Mutating a nanobody against 6-phosphogluconate dehydrogenase YqeC

The starting design is a 125-residue nanobody that lies with its third binding loop, CDR3, along a strand of the bacterial 6-phosphogluconate dehydrogenase YqeC. Every structure and binding effect here is computed, not measured.

Target: MQLGMIGLGRMGANMVRRLIKQGHRSVVFDSSSKAVEELVREKAEGSTSLEDLVAKLEKPRAVWLMVPAAEQKDRSVAAHAG

Starting binder: QVQLVESGGGLVQAGGSLRLSCAASGRTSGIAVMGWFRQAPGKEREFVAAIIRSIDGTYYADSVKGRFTISRDNAKNTVYLQMNSLKPEDTAVYYCAALYGGYGMILGAGGYDYWGQGTQVTVSS

A model of the two together, with the target as the first chain:
């Protein structure tokens, strides 16, 4: 399984690490090049932009977003809707 | 909490252009991604394009890349889909969708929290 990850803060990076530990592949992007480089050292595939990330994904493509937001989802509503 | 209203659909000849609009209202500051999906009769709703607020990044389905452009006007809380070089296979109901908060799958309909009612686009040969 291959997953694109946008946003490599604590939560996003930890999700990528779990995927890699489980034998999955991840293409990663963050506005911080240091965050990308750190995960590349841990066997993620880095990217330099959203377009670069998408170009490196095999079809069917799956991309997860994990970025700061002004407001977060109500977790009970998100679980019900989702 | 968030309402989305699409406009701009209609009938157009193959090779023509249309511009769809999606006006967002309510608690719009919490929207992380605005996306366009489409559904043709007898088919599942499919991803078309998305714009990610935090990185000002755009992404397109392969079937529309190079022909469609998503853009936004933050002052109006409106997202546009410019559709050029239209083909009969682009005929569908086009839906605007919003991913609220900072996390979710952006290429599947199940990742989006709010939906418009859709606008019909019909491309004739």
């Amino acid at each position: 399984m291959q997953l694109g990850m946008i946003g490599l803060g604590r939560m996003g990076a930890n999700m990528v690490r779990r995927l890699i530990k489980q034998g999955h592949r991840s293409v990663v992007f963050d506005s911080s090049s240091k965050a990308v480089e750190e995960l590349v050292r841990e066997k993620a595939e880095g990217s330099t932009s959203l377009e670069d990330l998408v170009a490196k994904l095999e079809k069917p493509r799956a991309v997860w977003l994990m970025v700061p937001a002004a407001e977060q989802k109500d977790r009970s509503v998100a679980a019900h809707a989702g | 909490q968030v309402q989305l209203v699409e406009s701009g659909g209609g009938l157009v000849q193959a090779g023509g252009s249309l511009r769809l609009s999606c006006a967002a209202s309510g608690r719009t500051s919490g929207i992380a991604v605005m996306g366009w999906f489409r559904q043709a009769p007898g088919k599942e709703r499919e991803f078309v394009a998305a714009i990610i607020r935090s990185i000002d990044g755009t992404y397109y389905a392969d079937s529309v890349k190079g022909r469609f452009t998503i853009s936004r006007d933050n002052a109006k809380n409106t997202v546009y889909l410019q559709m050029n070089s239209l083909k009969p296979e682009d005929t569908a109901v086009y839906y605007c969708a919003a991913l609220y908060g900072g996390y979710g799958m952006i290429l599947g309909a199940g990742g989006y929290d709010y939906w418009g009612q859709g606008t019909q686009v019909t491309v004739s040969s």

Numbering is sequential along each chain, not by an antibody scheme. Binder Gly102, Gly104 and Ile106 form backbone hydrogen bonds with target Val67, Leu65 and Val63, respectively. In CDR2, binder Ile55 rests on target Phe29, while binder Arg27 in CDR1 makes a salt bridge with target Glu71. Each trial mutates the incumbent, the best binder so far.

1. Problem: Binder Ser54 grazes target Val67, and Gly104 pairs with target Leu65. Does S54L with G104V raise predicted binding? Solution: It doesn't; it lowers it, and the start remains the incumbent. No reliable pose emerges, possibly because valine crowds the paired backbones.

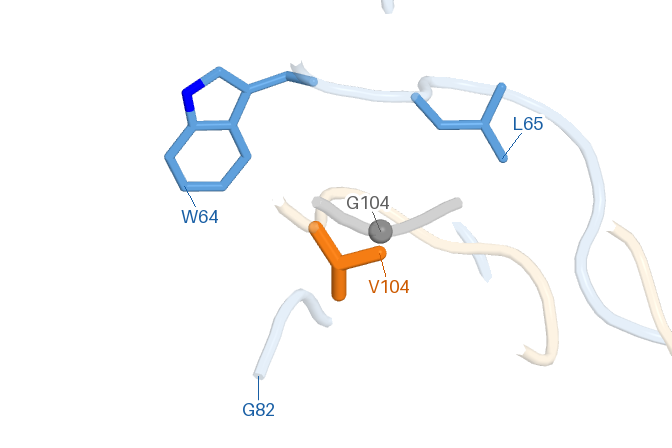
G104V near target Trp64 and Leu65, with the old side chain gray, the new one orange and target residues blue. Dashes in these pictures mark polar contacts in a single prediction; only those that persist from model to model count as bonds in the text.

2. Problem: Binder Tyr103 contacts target Trp64, Met66 and Lys73, and Asp113 forms a salt bridge with that lysine. Binder Ala109 and Gly110 have no lasting contacts. Are Y103Q, A109P, G110S and D113N together favourable or unfavourable for predicted binding? Solution: Favourable; this becomes the incumbent. Gln103 still lies against target Trp64 and Met66, but both Lys73 interactions disappear, and binder Met105 leaves target Val63. These contacts don't explain the gain, though proline may stiffen the loop.

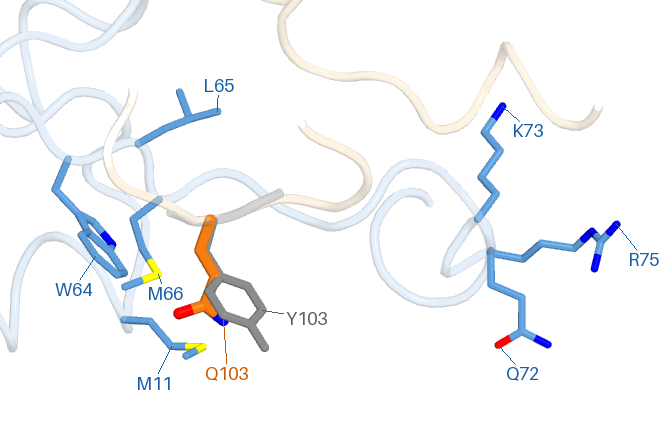
Y103Q beside target Trp64, Met66 and Lys73.

3. Problem: Binder Gln103 rests on target Trp64 and Met66, and Met105 on target Leu3, Ala62 and Trp64. Q103M with M105N: keep or toss? Solution: Toss; predicted binding worsens. Met103 keeps the same partners, while Asn105 loses target Leu3 and hydrogen-bonds to the target's Val63 backbone. A short, polar amide probably suits this hydrophobic patch poorly.

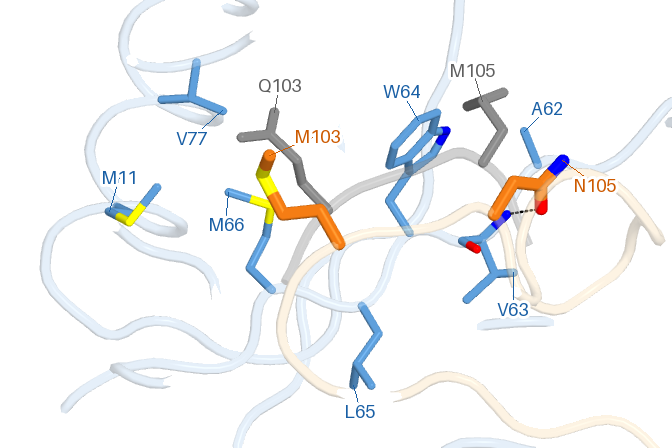
Q103M and M105N near target Ala62, Val63, Trp64 and Met66.

4. Problem: Binder Ile52 touches target Leu50, and Gly102 pairs with target Val67. Is I52V with G102N predicted to be better, worse or tied? Solution: Better, and both carry forward. Val52 only brushes target Leu50 and Leu65. Asn102 keeps the pairing, adds a hydrogen bond to the same backbone and nestles against target Val67 and Ala69, which may account for the gain.

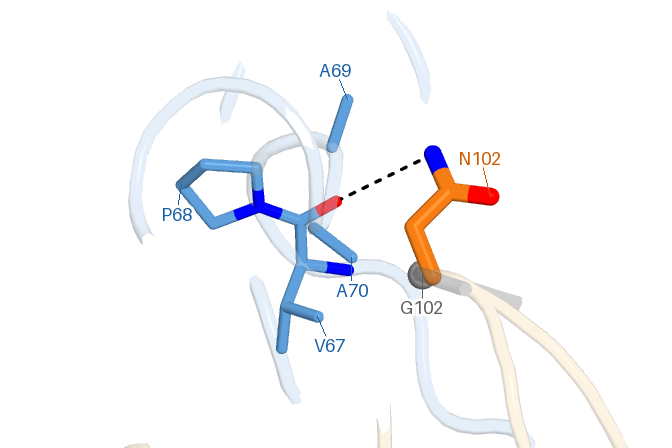
G102N beside target Val67, Pro68 and Ala69.

5. Problem: Binder Ser29 grazes target Asp74, Gly30 has no regular partner, and Tyr59 covers target Leu50 and Val54 while hydrogen-bonding to Arg61. Which way do S29G, G30T and Y59E move predicted binding? Solution: Upward, giving a new incumbent. Gly29 brushes target Ala70, while Thr30 sits against it and hydrogen-bonds to target Glu71, which regains its bridge to binder Arg27. Glu59 keeps tyrosine's packing partners but loses the hydrogen bond. Firmer CDR1 anchoring may outweigh that loss.

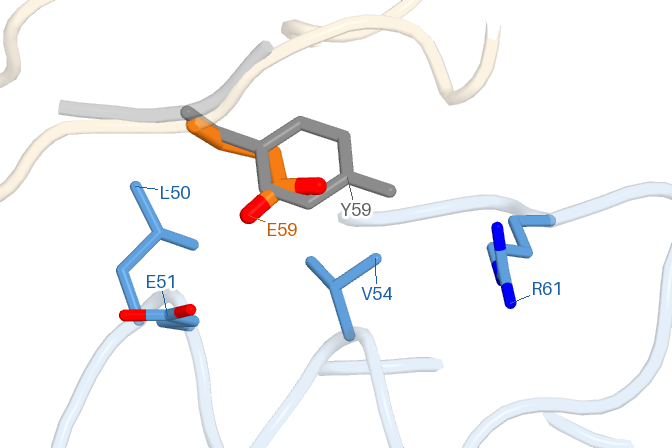
Y59E near target Leu50, Val54 and Arg61.

6. Problem: Binder Ile31 makes no persistent contact, and Val33 just reaches target Leu65. How does predicted affinity change with I31L and V33I? Solution: It falls sharply, so the incumbent stays. Leu31 remains unengaged, Ile33 presses on target Leu65, and binder Arg27 loses its salt bridge. The altered side chains may displace CDR1.

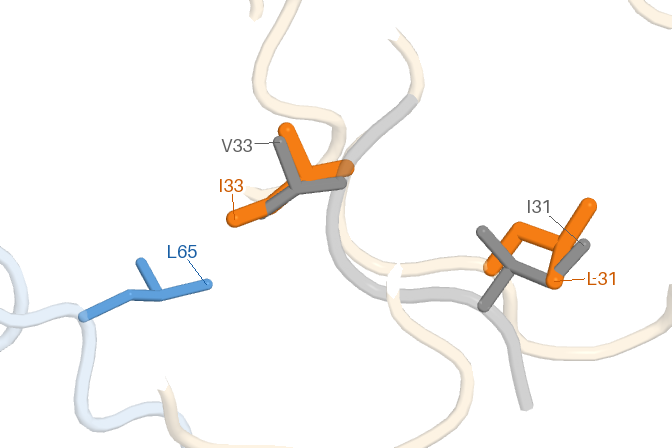
V33I and I31L with target Leu65.

7. Problem: Binder Val52 and Gly57 skim target Leu50, Ile106 pairs with target Val63, and Leu107 lies on target Arg61 and Val63. Do V52N, G57A, I106Y and L107Q raise predicted binding? Solution: They don't; they lower it greatly and are dropped. The binder cannot be placed reliably. Tyrosine may be too bulky for the paired strands, and the two amides sacrifice hydrophobic surface.

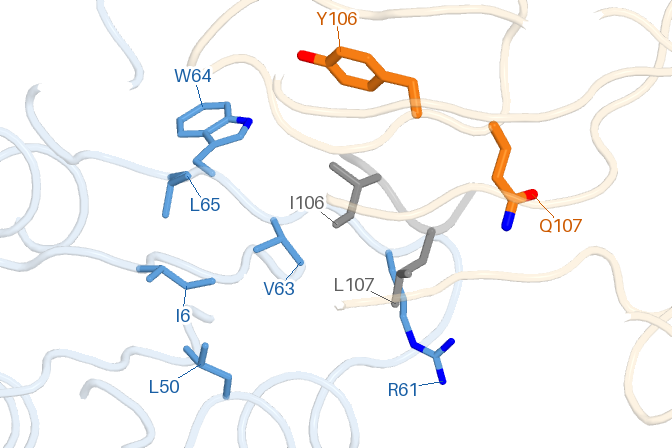
I106Y and L107Q near target Arg61, Val63 and Leu65.

8. Problem: Binder Met105 spans target Leu3, Ala62 and Trp64, while Ile106 holds target Val63. Is M105A with I106V favourable or unfavourable for modelled binding? Solution: Unfavourable; neither is kept. Val106 preserves the pairing and packing, but Ala105 reaches only target Trp64, and binder Arg27's bridge breaks. Alanine probably leaves the patch underfilled.

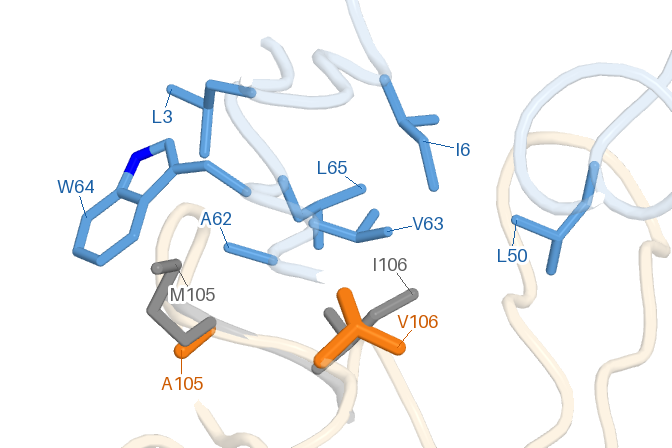
M105A and I106V near target Leu3, Ala62, Val63 and Trp64.

9. Problem: Binder Gly104 pairs with target Leu65, and Met105 fills the patch beside target Trp64. G104W with M105F: keep or toss? Solution: Toss; predicted binding worsens severely. With no dependable pose, there are no contacts to read, but two large aromatic groups plausibly keep the strands apart.

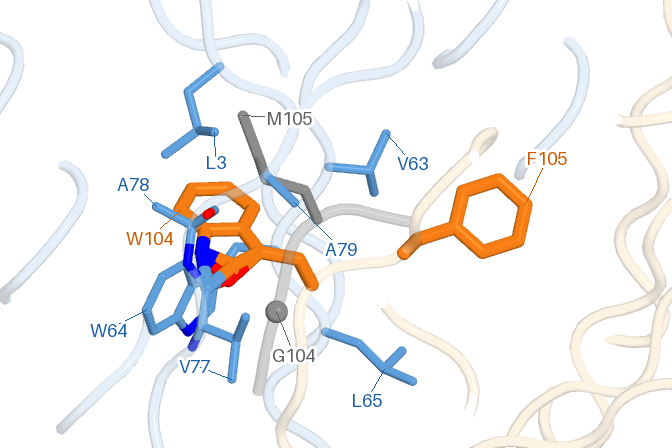
G104W and M105F near target Leu3, Trp64 and Leu65.

10. Problem: Binder Arg27 bridges to target Glu71, and Ala32 grazes target Leu65. Is R27I with A32W computed to be better, worse or tied? Solution: Worse; the incumbent stands. Trp32 leans on target Val67 and Glu71, and binder Gln103 gains a hydrogen bond to target Trp64, but Ile27 finds no stable partner. The additions apparently fail to repay the lost charge pair or the cost of fitting tryptophan.

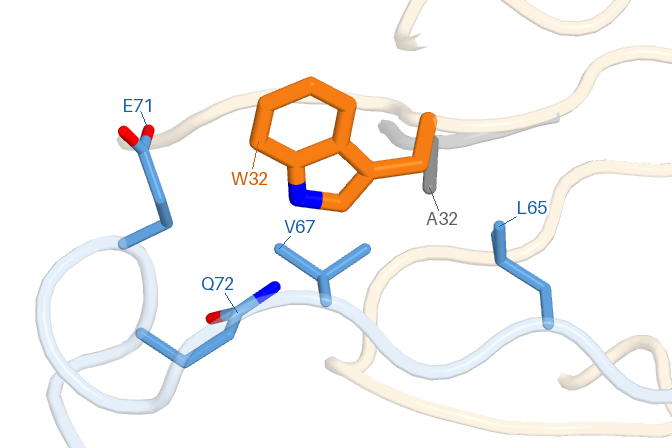
A32W near target Val67 and Glu71, with the old binder laid onto the new pose.

11. Problem: Binder Val52 brushes target Leu50 and Leu65, while Asn102 engages target Val67 and Ala69. In which direction do V52L and N102L send predicted binding? Solution: Downward, so both are discarded. Leu52 meets target Ile6 and Leu50. Leu102 keeps the backbone pairing but trades asparagine's other contacts for target Gln72. The pose shifts and binder Arg27 loses its bridge, although Gln103 bonds to target Trp64 and Ile106 reaches target Leu65. The leucines may impose a poorer overall fit.

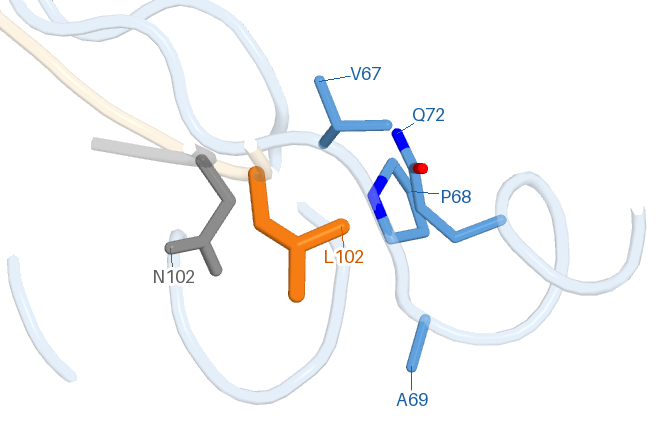
N102L near target Val67, Ala69 and Gln72.

12. Problem: Binder Thr30 holds target Ala70 and Glu71, and Leu107 target Arg61 and Val63. Binder Ala32 and Gly57 graze target Leu65 and Leu50, respectively. What happens to predicted affinity with T30S, A32L, G57N and L107I? Solution: It drops steeply; none is retained. Leu32 and Asn57 engage their target neighbours more closely, and binder Gln103 and Ile106 gain contacts. However, Ile107 loses target Arg61, and binder Ser30 and Arg27 no longer bond to target Glu71. Losing these anchors probably outweighs the new packing.

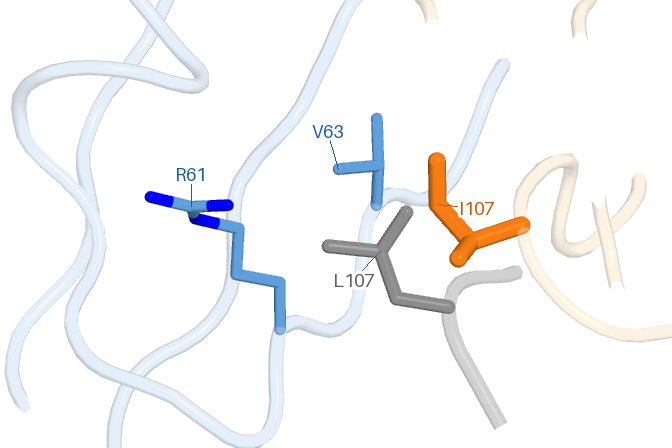
L107I beside target Arg61 and Val63.

13. Problem: Binder Ile55 rests on target Ile6 and Phe29, Gly57 skims target Leu50, and Met105 covers target Leu3, Ala62 and Trp64. Do I55L, G57F and M105K raise expected binding? Solution: No; they lower it substantially and are rejected. In a shifted pose, Leu55 and Phe57 settle on target Leu50, which binder Glu59 leaves as it bridges to target Arg61. Binder Arg27's bridge breaks, and Lys105 retains only target Trp64. Bulk in CDR2 and charge on a hydrophobic patch may both hurt.

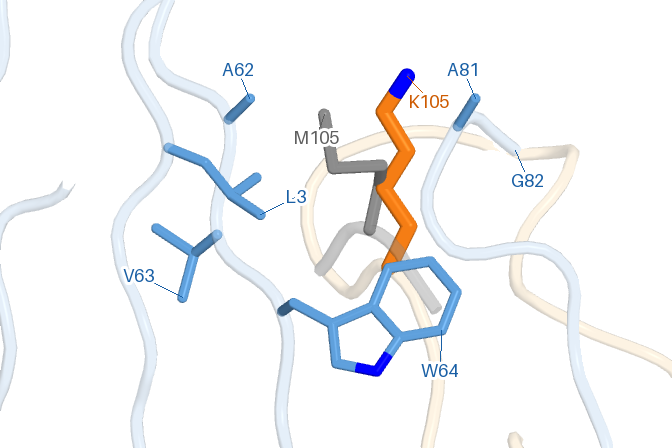
M105K near target Leu3, Ala62 and Trp64.

14. Problem: Binder Ile55 contacts target Ile6 and Phe29, and Gly104 pairs with target Leu65. Is I55A with G104S favourable or unfavourable for predicted binding? Solution: Strongly unfavourable, leaving the incumbent in place. No trustworthy pose is found. Alanine likely gives up hydrophobic contact, while even serine may crowd the strand.

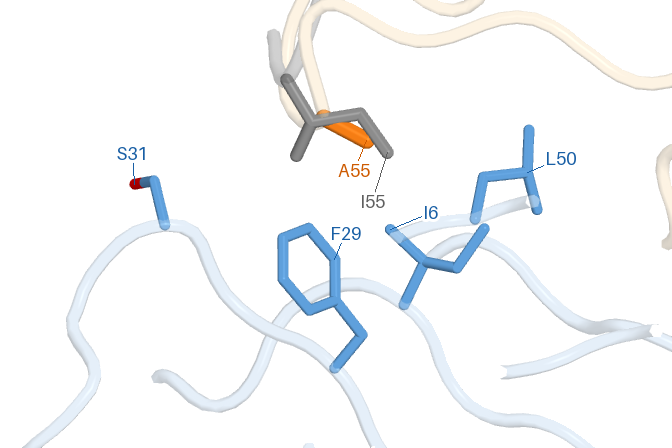
I55A near target Ile6 and Phe29, with the variant laid onto the earlier design's pose.

15. Problem: Binder Ser54 lightly touches target Leu65 and Val67, and Gly104 bonds to that leucine's backbone. S54F with G104L: keep or toss? Solution: Toss; modelled binding is far worse. The binder's placement becomes uncertain, perhaps because both larger side chains compete for room around target Leu65.

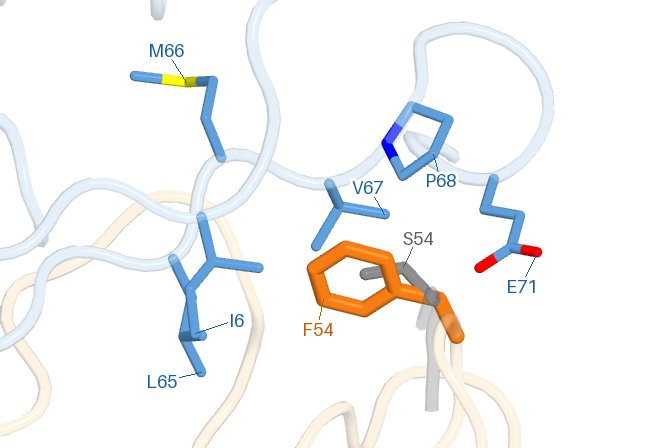
S54F near target Leu65, Met66 and Val67.

16. Problem: Binder Gly29 grazes target Ala70, and Thr58 target Leu50 and Glu51. Binder Ile55 sits on target Ile6 and Phe29, and Gly104 pairs with target Leu65. Are G29E, I55F, T58E and G104A together predicted to be better, worse or tied? Solution: Much worse; the incumbent holds. The glutamates make little contact, Phe55 extends to target Asp30 and Ser31, and binder Ile106 gains target Leu65. Ala104 stays paired, but binder Asn102 loses its extra bond to target Val67. Loop strain is possible, but the contacts hardly explain so large a drop.

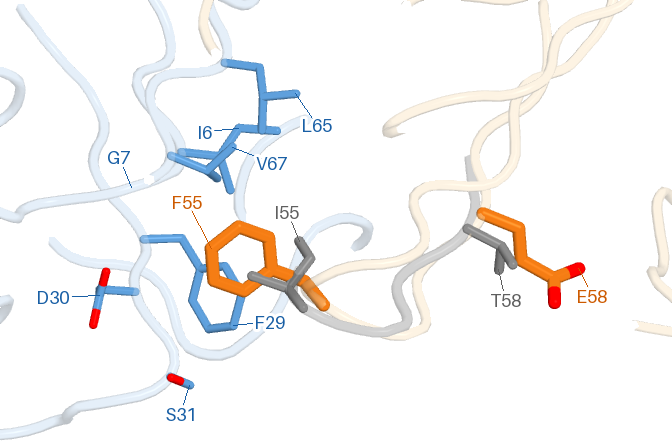
I55F and T58E with target Ile6, Phe29, Asp30 and Ser31.

17. Problem: Binder Glu59 lies on target Leu50 and Val54, and Asn102 bonds to target Val67 and touches Ala69. Which way do E59S and N102K move predicted binding? Solution: Upward; this becomes the incumbent. Ser59 keeps only target Leu50, Lys102 keeps only the backbone pairing, and binder Arg27's bridge goes. Yet binder Gln103 hydrogen-bonds to target Trp64, and Ile106 meets target Leu65. CDR3 may sit better, though those gains also appear in losing variants and cannot alone explain the result.

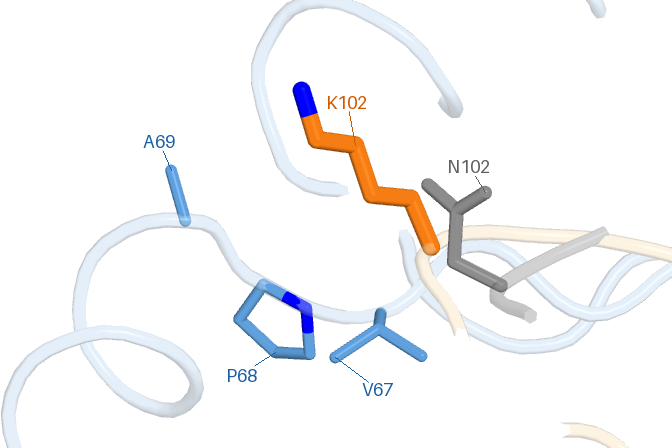
N102K beside target Val67, Pro68 and Ala69.

The trial 17 design is the overall best, with a confidently modelled interface and far better predicted binding than the start. Relative to the start, it carries S29G, G30T, I52V, Y59S, G102K, Y103Q, A109P, G110S and D113N.

Final binder: QVQLVESGGGLVQAGGSLRLSCAASGRTGTIAVMGWFRQAPGKEREFVAAIVRSIDGTSYADSVKGRFTISRDNAKNTVYLQMNSLKPEDTAVYYCAALYGKQGMILGPSGYNYWGQGTQVTVSS

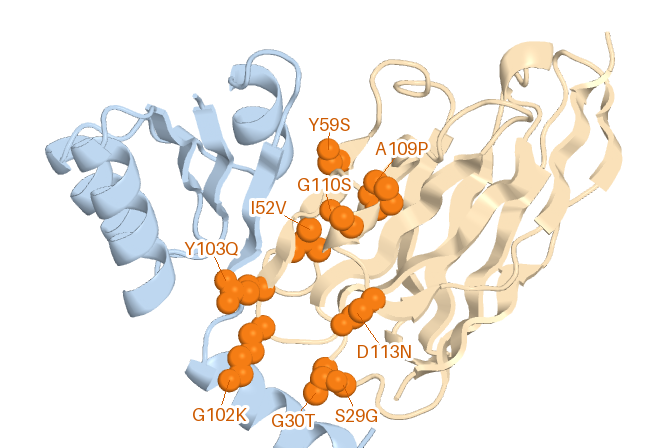
The final complex, with the target pale blue, the binder pale orange and side chains that differ from the start as orange spheres.

The predictions favour a binder whose positions 102, 104 and 106 pair with the backbone of target Val67, Leu65 and Val63. They favour glycine at 104, methionine at 105 for the target's Leu3, Ala62 and Trp64 patch, and aliphatic Ile106 and Leu107 around target Val63. Outside CDR3, binder Ile55 covers target Ile6 and Phe29, and binder Asp62, never mutated, bridges to target Lys59 and Arg61. The better designs accept polar side chains at binder positions 59, 102 and 103, and the best manages without the Arg27 bridge.

The predictions disfavour any enlargement tried at 104, short or polar residues at 105, replacing Ile55, and added bulk at 32, 33, 54 or 57. Because every trial combines mutations, each of these single-position preferences remains an inference.